Minibinder design against a Cohnella DUF6036 protein

The target is a DUF6036 domain-containing protein from Cohnella. Its site comprises an extended N-terminal segment, a polar loop and a helical surface rich in charged residues.

Target sequence: MEPFELEGPEPYTTRESILELFEAVDADLQEQKPIEVFVVGYSAIVLARKNNRGSNDVDIIPSRFSRVFSRHGLEVFDEHYFYFPEGYKDRAVEVERKFACLAVKVVDAHDIWFSKLAAYRSKDKVDMIEMIREGVVDPSILDTMFERWNAHWFNGSAELSANYAEVRHCDSPDRHS

Starting 69-residue minibinder: FKMKVREDTKLDKSKLKALFKKLDQYGYVSAEVLDQEPLYIYARLTNKDGIEFGWEIWDENGLLKAKIQ

Computed backbone of the complex, before any changes:
Amino acid sequence: MEPFELEGPEPYTTRESILELFEAVDADLQEQKPIEVFVVGYSAIVLARKNNRGSNDVDIIPSRFSRVFSRHGLEVFDEHYFYFPEGYKDRAVEVERKFACLAVKVVDAHDIWFSKLAAYRSKDKVDMIEMIREGVVDPSILDTMFERWNAHWFNGSAELSANYAEVRHCDSPDRHS
Amino acid sequence: FKMKVREDTKLDKSKLKALFKKLDQYGYVSAEVLDQEPLYIYARLTNKDGIEFGWEIWDENGLLKAKIQ
């Protein structure tokens, strides 16, 4: 009937609504052992209160599978899909909310930034530039991470080095207007 | 609600108008196009509460699609 297709219902507009989603998941889980859940994608930025943005998708990497996750609309990913820098789990920060079964941990914004560099779609480039401009990531930290990340996943790809330079130095004086 | 789309878009303008009416009903009040290709728009929409959302709009085999990020 409509001449277009919209994907997804009303967005998760606040940190609180995302945490309420996890509370509903936690209540539906009946696990004796804790499950770690790493929040990835832009919901990680929302939960970390790094900007005034909302997110519709809540994407996770759980330590164990459960049908409860998808039943509540969470999108479950394999960790290798994102090409995070080594040690991303240790950089993740647990949310300040108590759960019975869950440990909800937010992936660091710098790791999210590199996952976008790996994907490098039009929207990813825009997001990466904005994350630098808004102070969501520290460019000096990105510089310390890039070479090892490129070597680890991509064998030191020259294409990724060019893409990194493109977005990392977008606001340089030579390209600034 | 309006979005200033560049004239080089190949997206169907009547379908876009219908979509924009729906986005208005969702409570969006302004939009900034962040990137545009002939069959693709990435935009930042701001709702009545001042919260910003990324939206993708594209044509997939003649079907106009939109997805919030």
């Amino acid at each position: 009937m409509e001449p277009f297709e919209l994907e997804g219902p009303e967005p998760y507009t606040t940190r609180e609504s995302i945490l309420e989603l996890f509370e509903a998941v936690d209540a539906d889980l009946q696990e004796q052992k804790p499950i770690e859940v790493f929040v990835v994608g832009y919901s990680a930025i929302v939960l970390a209160r790094k900007n005034n943005r909302g997110s519709n998708d809540v994407d996770i990497i759980p330590s164990r599978f459960s049908r409860v996750f998808s039943r509540h609309g969470l999108e479950v990913f394999d960790e290798h899909y994102f090409y995070f820098p080594e040690g991303y789990k240790d950089r993740a920060v647990e949310v300040e909310r108590k759960f019975a079964c869950l440990a909800v941990k937010v992936v660091d914004a710098h790791d999210i930034w590199f996952s976008k560099l790996a994907a490098y779609r039009s929207k990813d480039k825009v997001d990466m530039i904005e994350m630098i401009r808004e102070g969501v990531v520290d460019p000096s930290i990105l510089d310390t991470m890039f070479e090892r990340w490129n070597a680890h996943w991509f064998n030191g790809s020259a294409e990724l080095s060019a893409n990194y330079a493109e977005v990392r130095h977008c606001d340089s004086p030579d390209r600034h207007s | 609600f309006k979005m200033k789309v560049r004239e080089d878009t190949k997206l169907d303008k009547s379908k876009l108008k219908a979509l924009f009416k729906k986005l208005d009903q969702y409570g969006y009040v302004s939009a900034e196009v962040l990137d545009q290709e002939p069959l693709y728009i990435y935009a930042r929409l701001t709702n009545k509460d001042g919260i910003e959302f990324g939206w993708e709009i594209w044509d997939e085999n003649g079907l106009l699609k939109a997805k919030i990020q």

All structures and binding effects here, however plausible, are computed rather than measured. Each mutant is made from the best design so far and compared with it. The starting design has no reliably predicted position on the target.

The first mutant combines K15F and L19K in helix 1 with D35L in strand 1. Our calculations indicate that these changes disfavor complex formation, so they are dropped. The binder still cannot be placed with confidence, leaving no contacts to explain why.

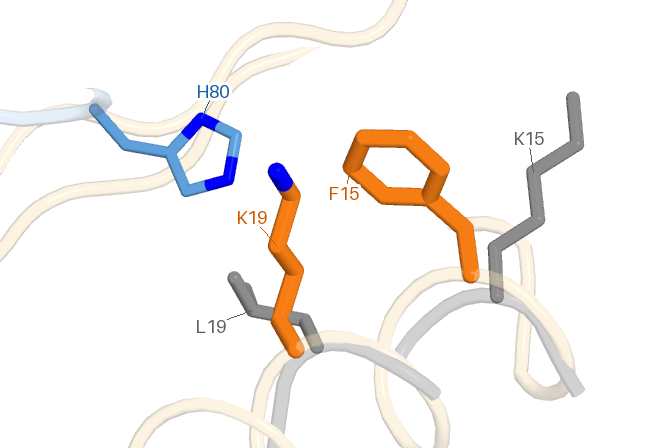
L19K and K15F near target H80, with the old binder overlaid on the new pose, old side chains gray, new ones orange and target residues blue. The close-ups each come from a single predicted structure, whose polar contacts are dashed; the text counts only contacts that most of the models share.

The next mutant carries L19P and K22L in helix 1 and I51E in strand 3. This set weakens predicted binding and is discarded. Proline may disrupt the helix, but the binding mode remains uncertain.

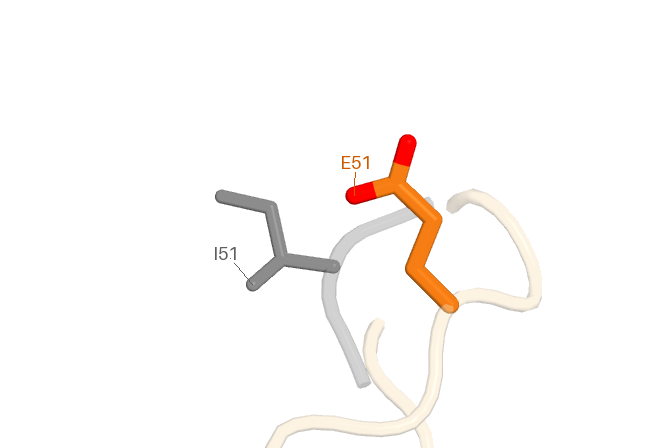
I51E, with the old binder overlaid on the new pose and no target residue near enough to draw.

Another mutant joins A18Y in helix 1 to I51Y and F53E in strand 3. With these changes, the modelled affinity falls, and the starting design stays. Again, there is no dependable interface to interpret.

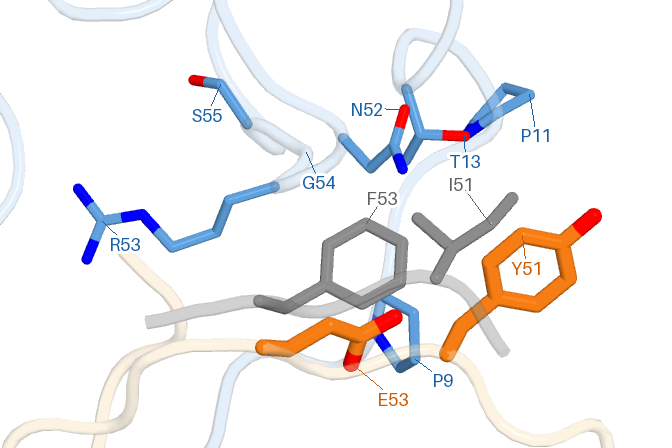
F53E and I51Y with target P9, P11, T13 and N52 to S55.

W55M replaces a strand 3 tryptophan whose contacts are unknown. According to the prediction, this variant binds far better, and it becomes the best design so far. The binder now has a defined placement, yet M55 makes no consistent contact with the target. The effect is probably indirect: a smaller, flexible side chain may let the binder's sheet settle into a shape that fits.

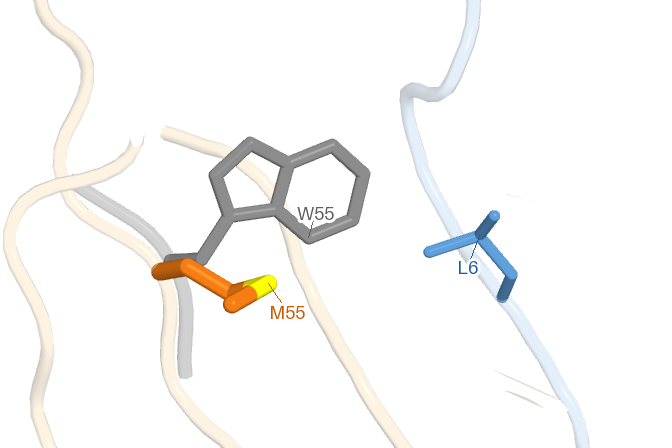
W55M with target L6.

D35L, now alone, replaces a strand 1 aspartate that hydrogen-bonds to target S122. The variant is a keeper, predicted to bind better. L35 rests against the same serine. Burying leucine there probably costs less than stripping water from a carboxylate, outweighing the lost hydrogen bond. The first mutant also contained this change, so a rejected set can hold something useful in another background.

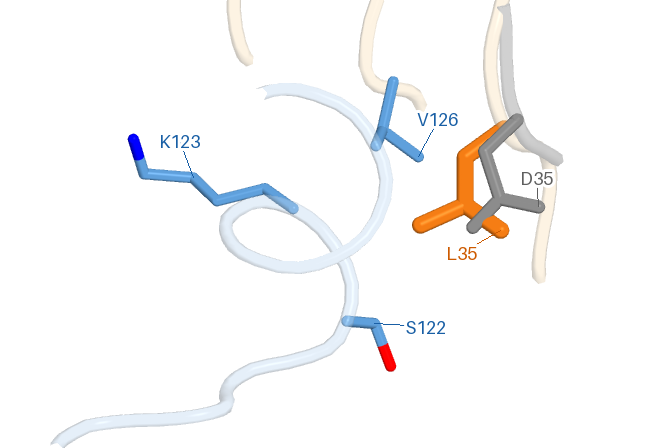
D35L with target S122, K123 and V126.

G54F adds a ring in strand 3, where glycine only grazes target R53. The computed result is weaker binding, and the change is not kept. F54 lies against target Y42 and R53. Binder E52 gains a salt bridge to R53, but binder R44 also comes near that positive charge, and binder K65 loses its salt bridge to target E5. These costs may exceed the value of the added packing.

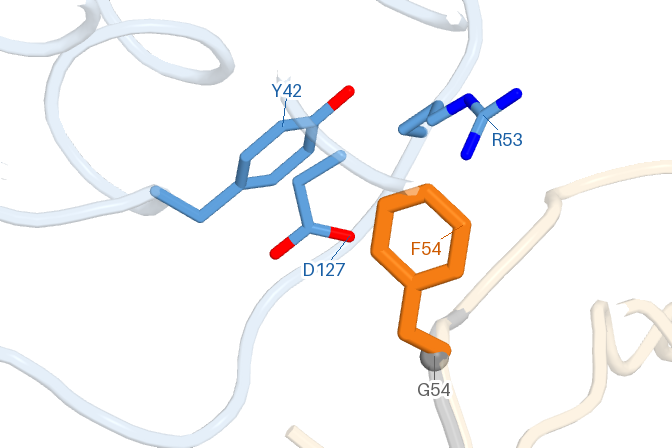
G54F with target Y42, R53 and D127.

I51S changes a strand 3 isoleucine that leans on target R53. Our calculations indicate that it strongly disfavors complex formation, so isoleucine stays. S51 merely brushes target N52, and binder Y26 loses target P9, although binder N47 picks up target P11. Serine is probably too small and polar to support the binder against this loop.

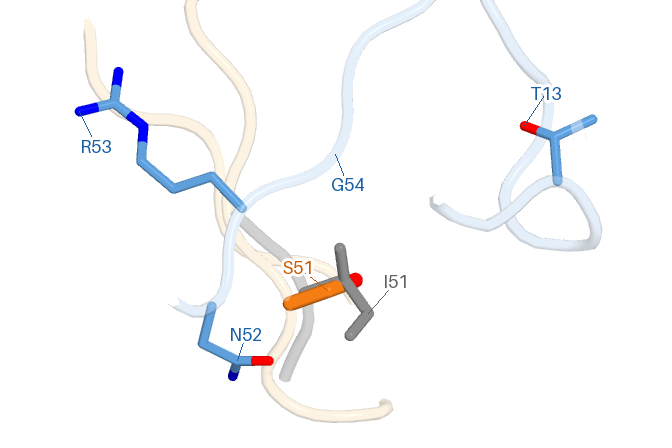
I51S with target T13, N52, R53 and G54.

L19E, L35Q and Y42H come together. In the binder, L19 contacts target F4 and L6, and L35 contacts S122, while Y42 in strand 2 sits against target K123, V126 and D127, hydrogen-bonding to the last. The set greatly weakens predicted binding and is dropped. No reliable placement survives. Making these packing residues more polar plausibly undermines both ends of the interface, though no single change can be blamed.

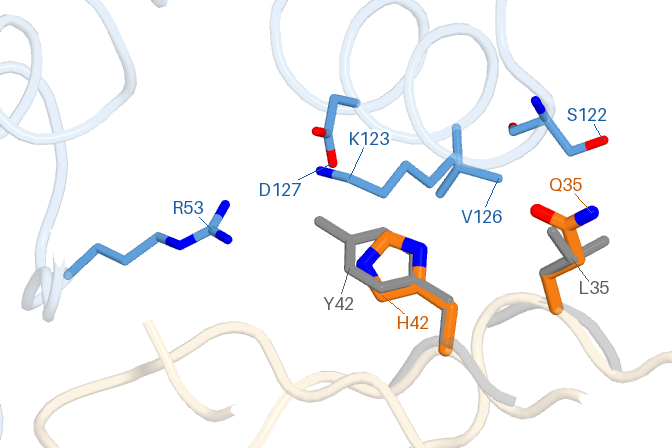
Y42H and L35Q, overlaid on the earlier design's pose, with target R53, S122, K123, V126 and D127.

L34G, Y42F and N47K alter strands 1 and 2. Binder L34 shares target V126 with binder Y42, while N47 scarcely reaches target T13. With these changes, the expected affinity falls sharply, and none is kept. The model again cannot settle on a binding mode. Glycine removes packing and may loosen the strand, and phenylalanine lacks the hydroxyl that bonds to target D127; either could contribute.

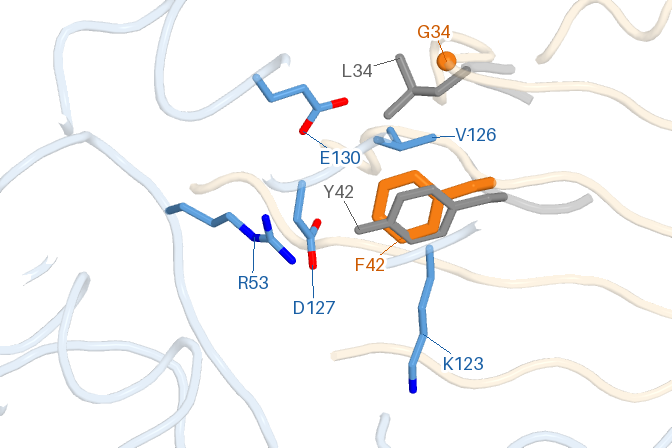
Y42F and L34G with target R53, K123, V126, D127 and E130.

The next mutant carries Y26F, F53I and A66I. Y26 in helix 1 touches target L6, P9 and E10, F53 covers target P11, T13 and G54, and A66 in strand 4 pairs its backbone with target E5 and E7. According to the prediction, the variant binds far worse, so it is discarded. F26 retains only L6, and I53 shifts to target G54, S55 and N56. I66 keeps the pairing and adds contacts with target F4 and L6, but binder L19, I51 and I68 each lose packing. The extra bulk at 66 may displace its neighbors, though the changes are not separated.

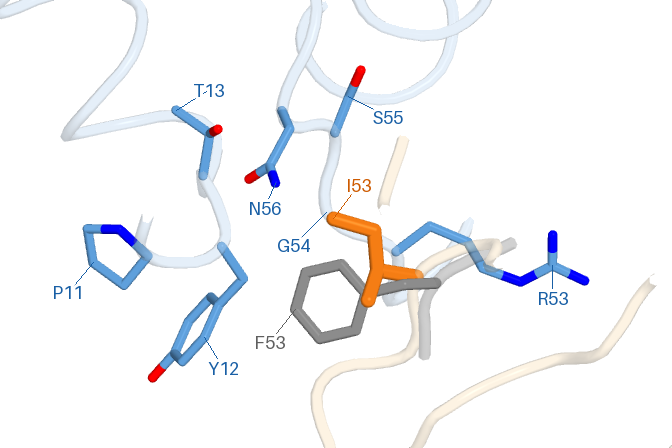
F53I with target P11 to T13 and R53 to N56.

K15A, R44K and V53 in place of F53 (F53V) form another mutant. K15 lightly touches target P3 and F4, R44 in strand 2 forms a salt bridge with target E130, and F53 covers target P11, T13 and G54. This one is a keeper, with better predicted binding. A15 nestles against P3, V53 retains P11 and G54, and K44 bridges to both E130 and E134, despite the target's nearby positive R53 and R133. Binder L34 also reaches E130, while binder K22 loses its salt bridge to target E2. Smaller side chains and added charge pairing may give a closer fit, but the credit belongs to the set.

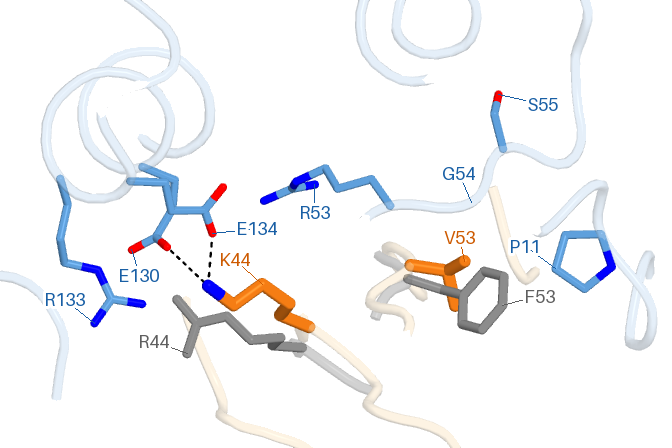
F53V and R44K with target P11, R53, G54, E130, R133 and E134.

E52Y, V53Y and Q69R affect strand 3 and the C-terminus. E52 pairs its backbone with target N52 and G54 near the like-charged E134, V53 touches target P11 and G54, and Q69 hydrogen-bonds to target K123 and the N56 backbone. Binding is computed to be weaker, and the set is dropped. The backbone bonds persist, Y52 hydrogen-bonds to target N51 and E134, and Y53 adds target S55. R69 forms a salt bridge with target D57 but sits near K123, and binder I51 loses target T13. Repulsion or crowding may cancel the new contacts.

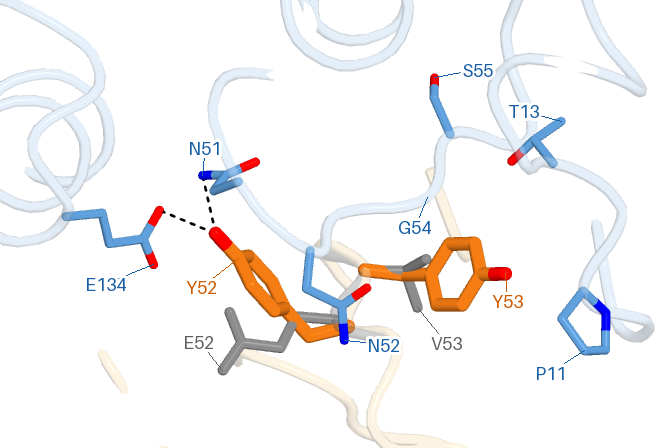
E52Y and V53Y with target P11, N51, N52, G54, S55 and E134.

Y42Q, L63A and K65Q replace the binder tyrosine facing target K123, V126 and D127 and two strand 4 residues lying against target E5, with K65 also forming a salt bridge there. Our calculations indicate that the set strongly disfavors complex formation, and it is rejected. Q42 keeps V126 and the D127 hydrogen bond but packs less widely, A63 has no lasting contact, and Q65 touches E5 without the charge pairing. Binder Q69 also loses its backbone bond to target N56. Preserving the D127 bond apparently cannot offset these losses.

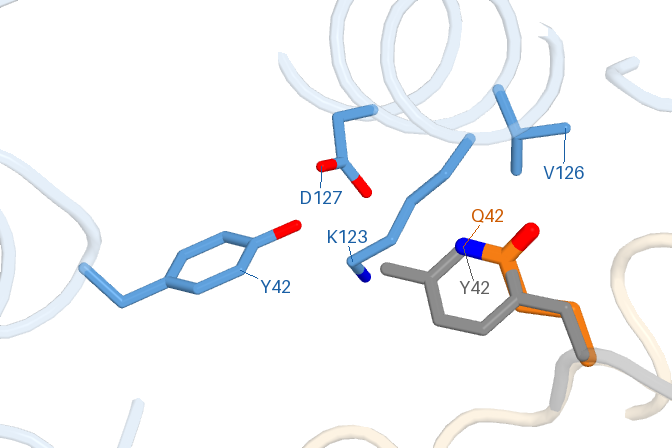
Binder Y42Q with target Y42, K123, V126 and D127.

V53F and Q69R replace the valine on target P11 and G54 and the glutamine bonded to target N56 and K123. The pair weakens predicted binding and is not kept. F53 regains target T13. R69 pairs with target D127, but loses the N56 backbone bond and approaches the target's positive K116 and K123. Both Q69R mutants fare worse, consistent with repulsion, although both also enlarge residue 53.

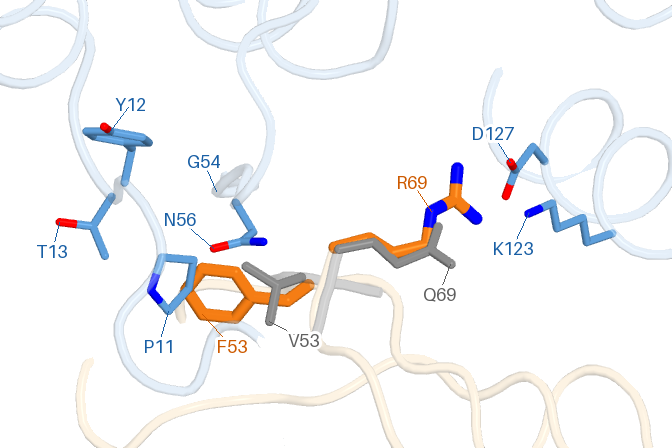
Q69R and V53F with target P11, T13, G54, N56, K123 and D127.

T9S, in a loop, is paired with G54F; neither old residue contacts the target consistently. With these changes, the predicted affinity rises, and both are kept. S9 still makes no stable contact, while F54 lies against target R53 and E130. Binder L23 gains target L6 as binder I68 loses it. G54F alone was unfavorable earlier, when its ring met target Y42. The intervening changes, perhaps R44K, may give it a better seat, though a contribution from T9S cannot be excluded.

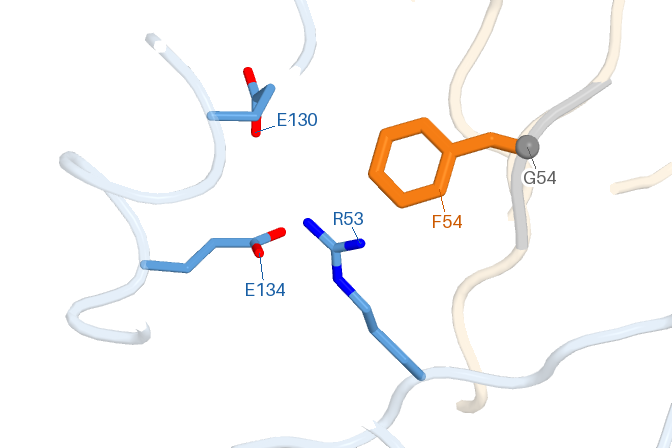
G54F with target R53, E130 and E134.

The best design overall carries T9S, K15A, D35L, R44K, F53V, G54F and W55M. It has a confidently modelled interface and is predicted to bind far better than the start.

Final sequence: FKMKVREDSKLDKSALKALFKKLDQYGYVSAEVLLQEPLYIYAKLTNKDGIEVFMEIWDENGLLKAKIQ

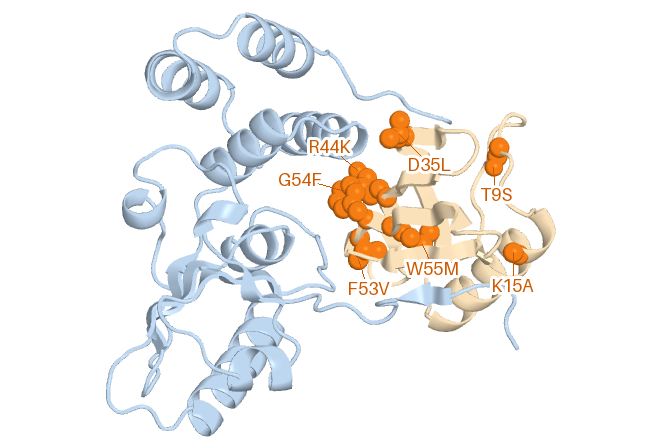
The final complex, with the target pale blue, the binder pale orange and side chains that differ from the start as orange spheres.

The predictions favor a binder that pairs backbones with the target: binder residues 64, 66 and 68 with target E5 and E7, and binder 52 and 69 with the target's N52 to N56 loop. Around this, they favor nonpolar packing from binder L19, L23 and Y26 on the N-terminal segment, I51 and a compact V53 by the loop, and L34 and L35 on the helical surface. Binder Y42 supplies both a ring and a hydrogen bond to target D127, while lysines at 44 and 65 meet target glutamates. Methionine is strongly preferred to tryptophan at binder 55, and the value of F54 depends on context. The predictions argue against a small polar residue at binder 51 and, with less certainty because the changes came in sets, against weakening the packing at 19, 34, 35 or 42, adding bulk at 53 or 66, removing the charge at 65, or placing arginine at 69.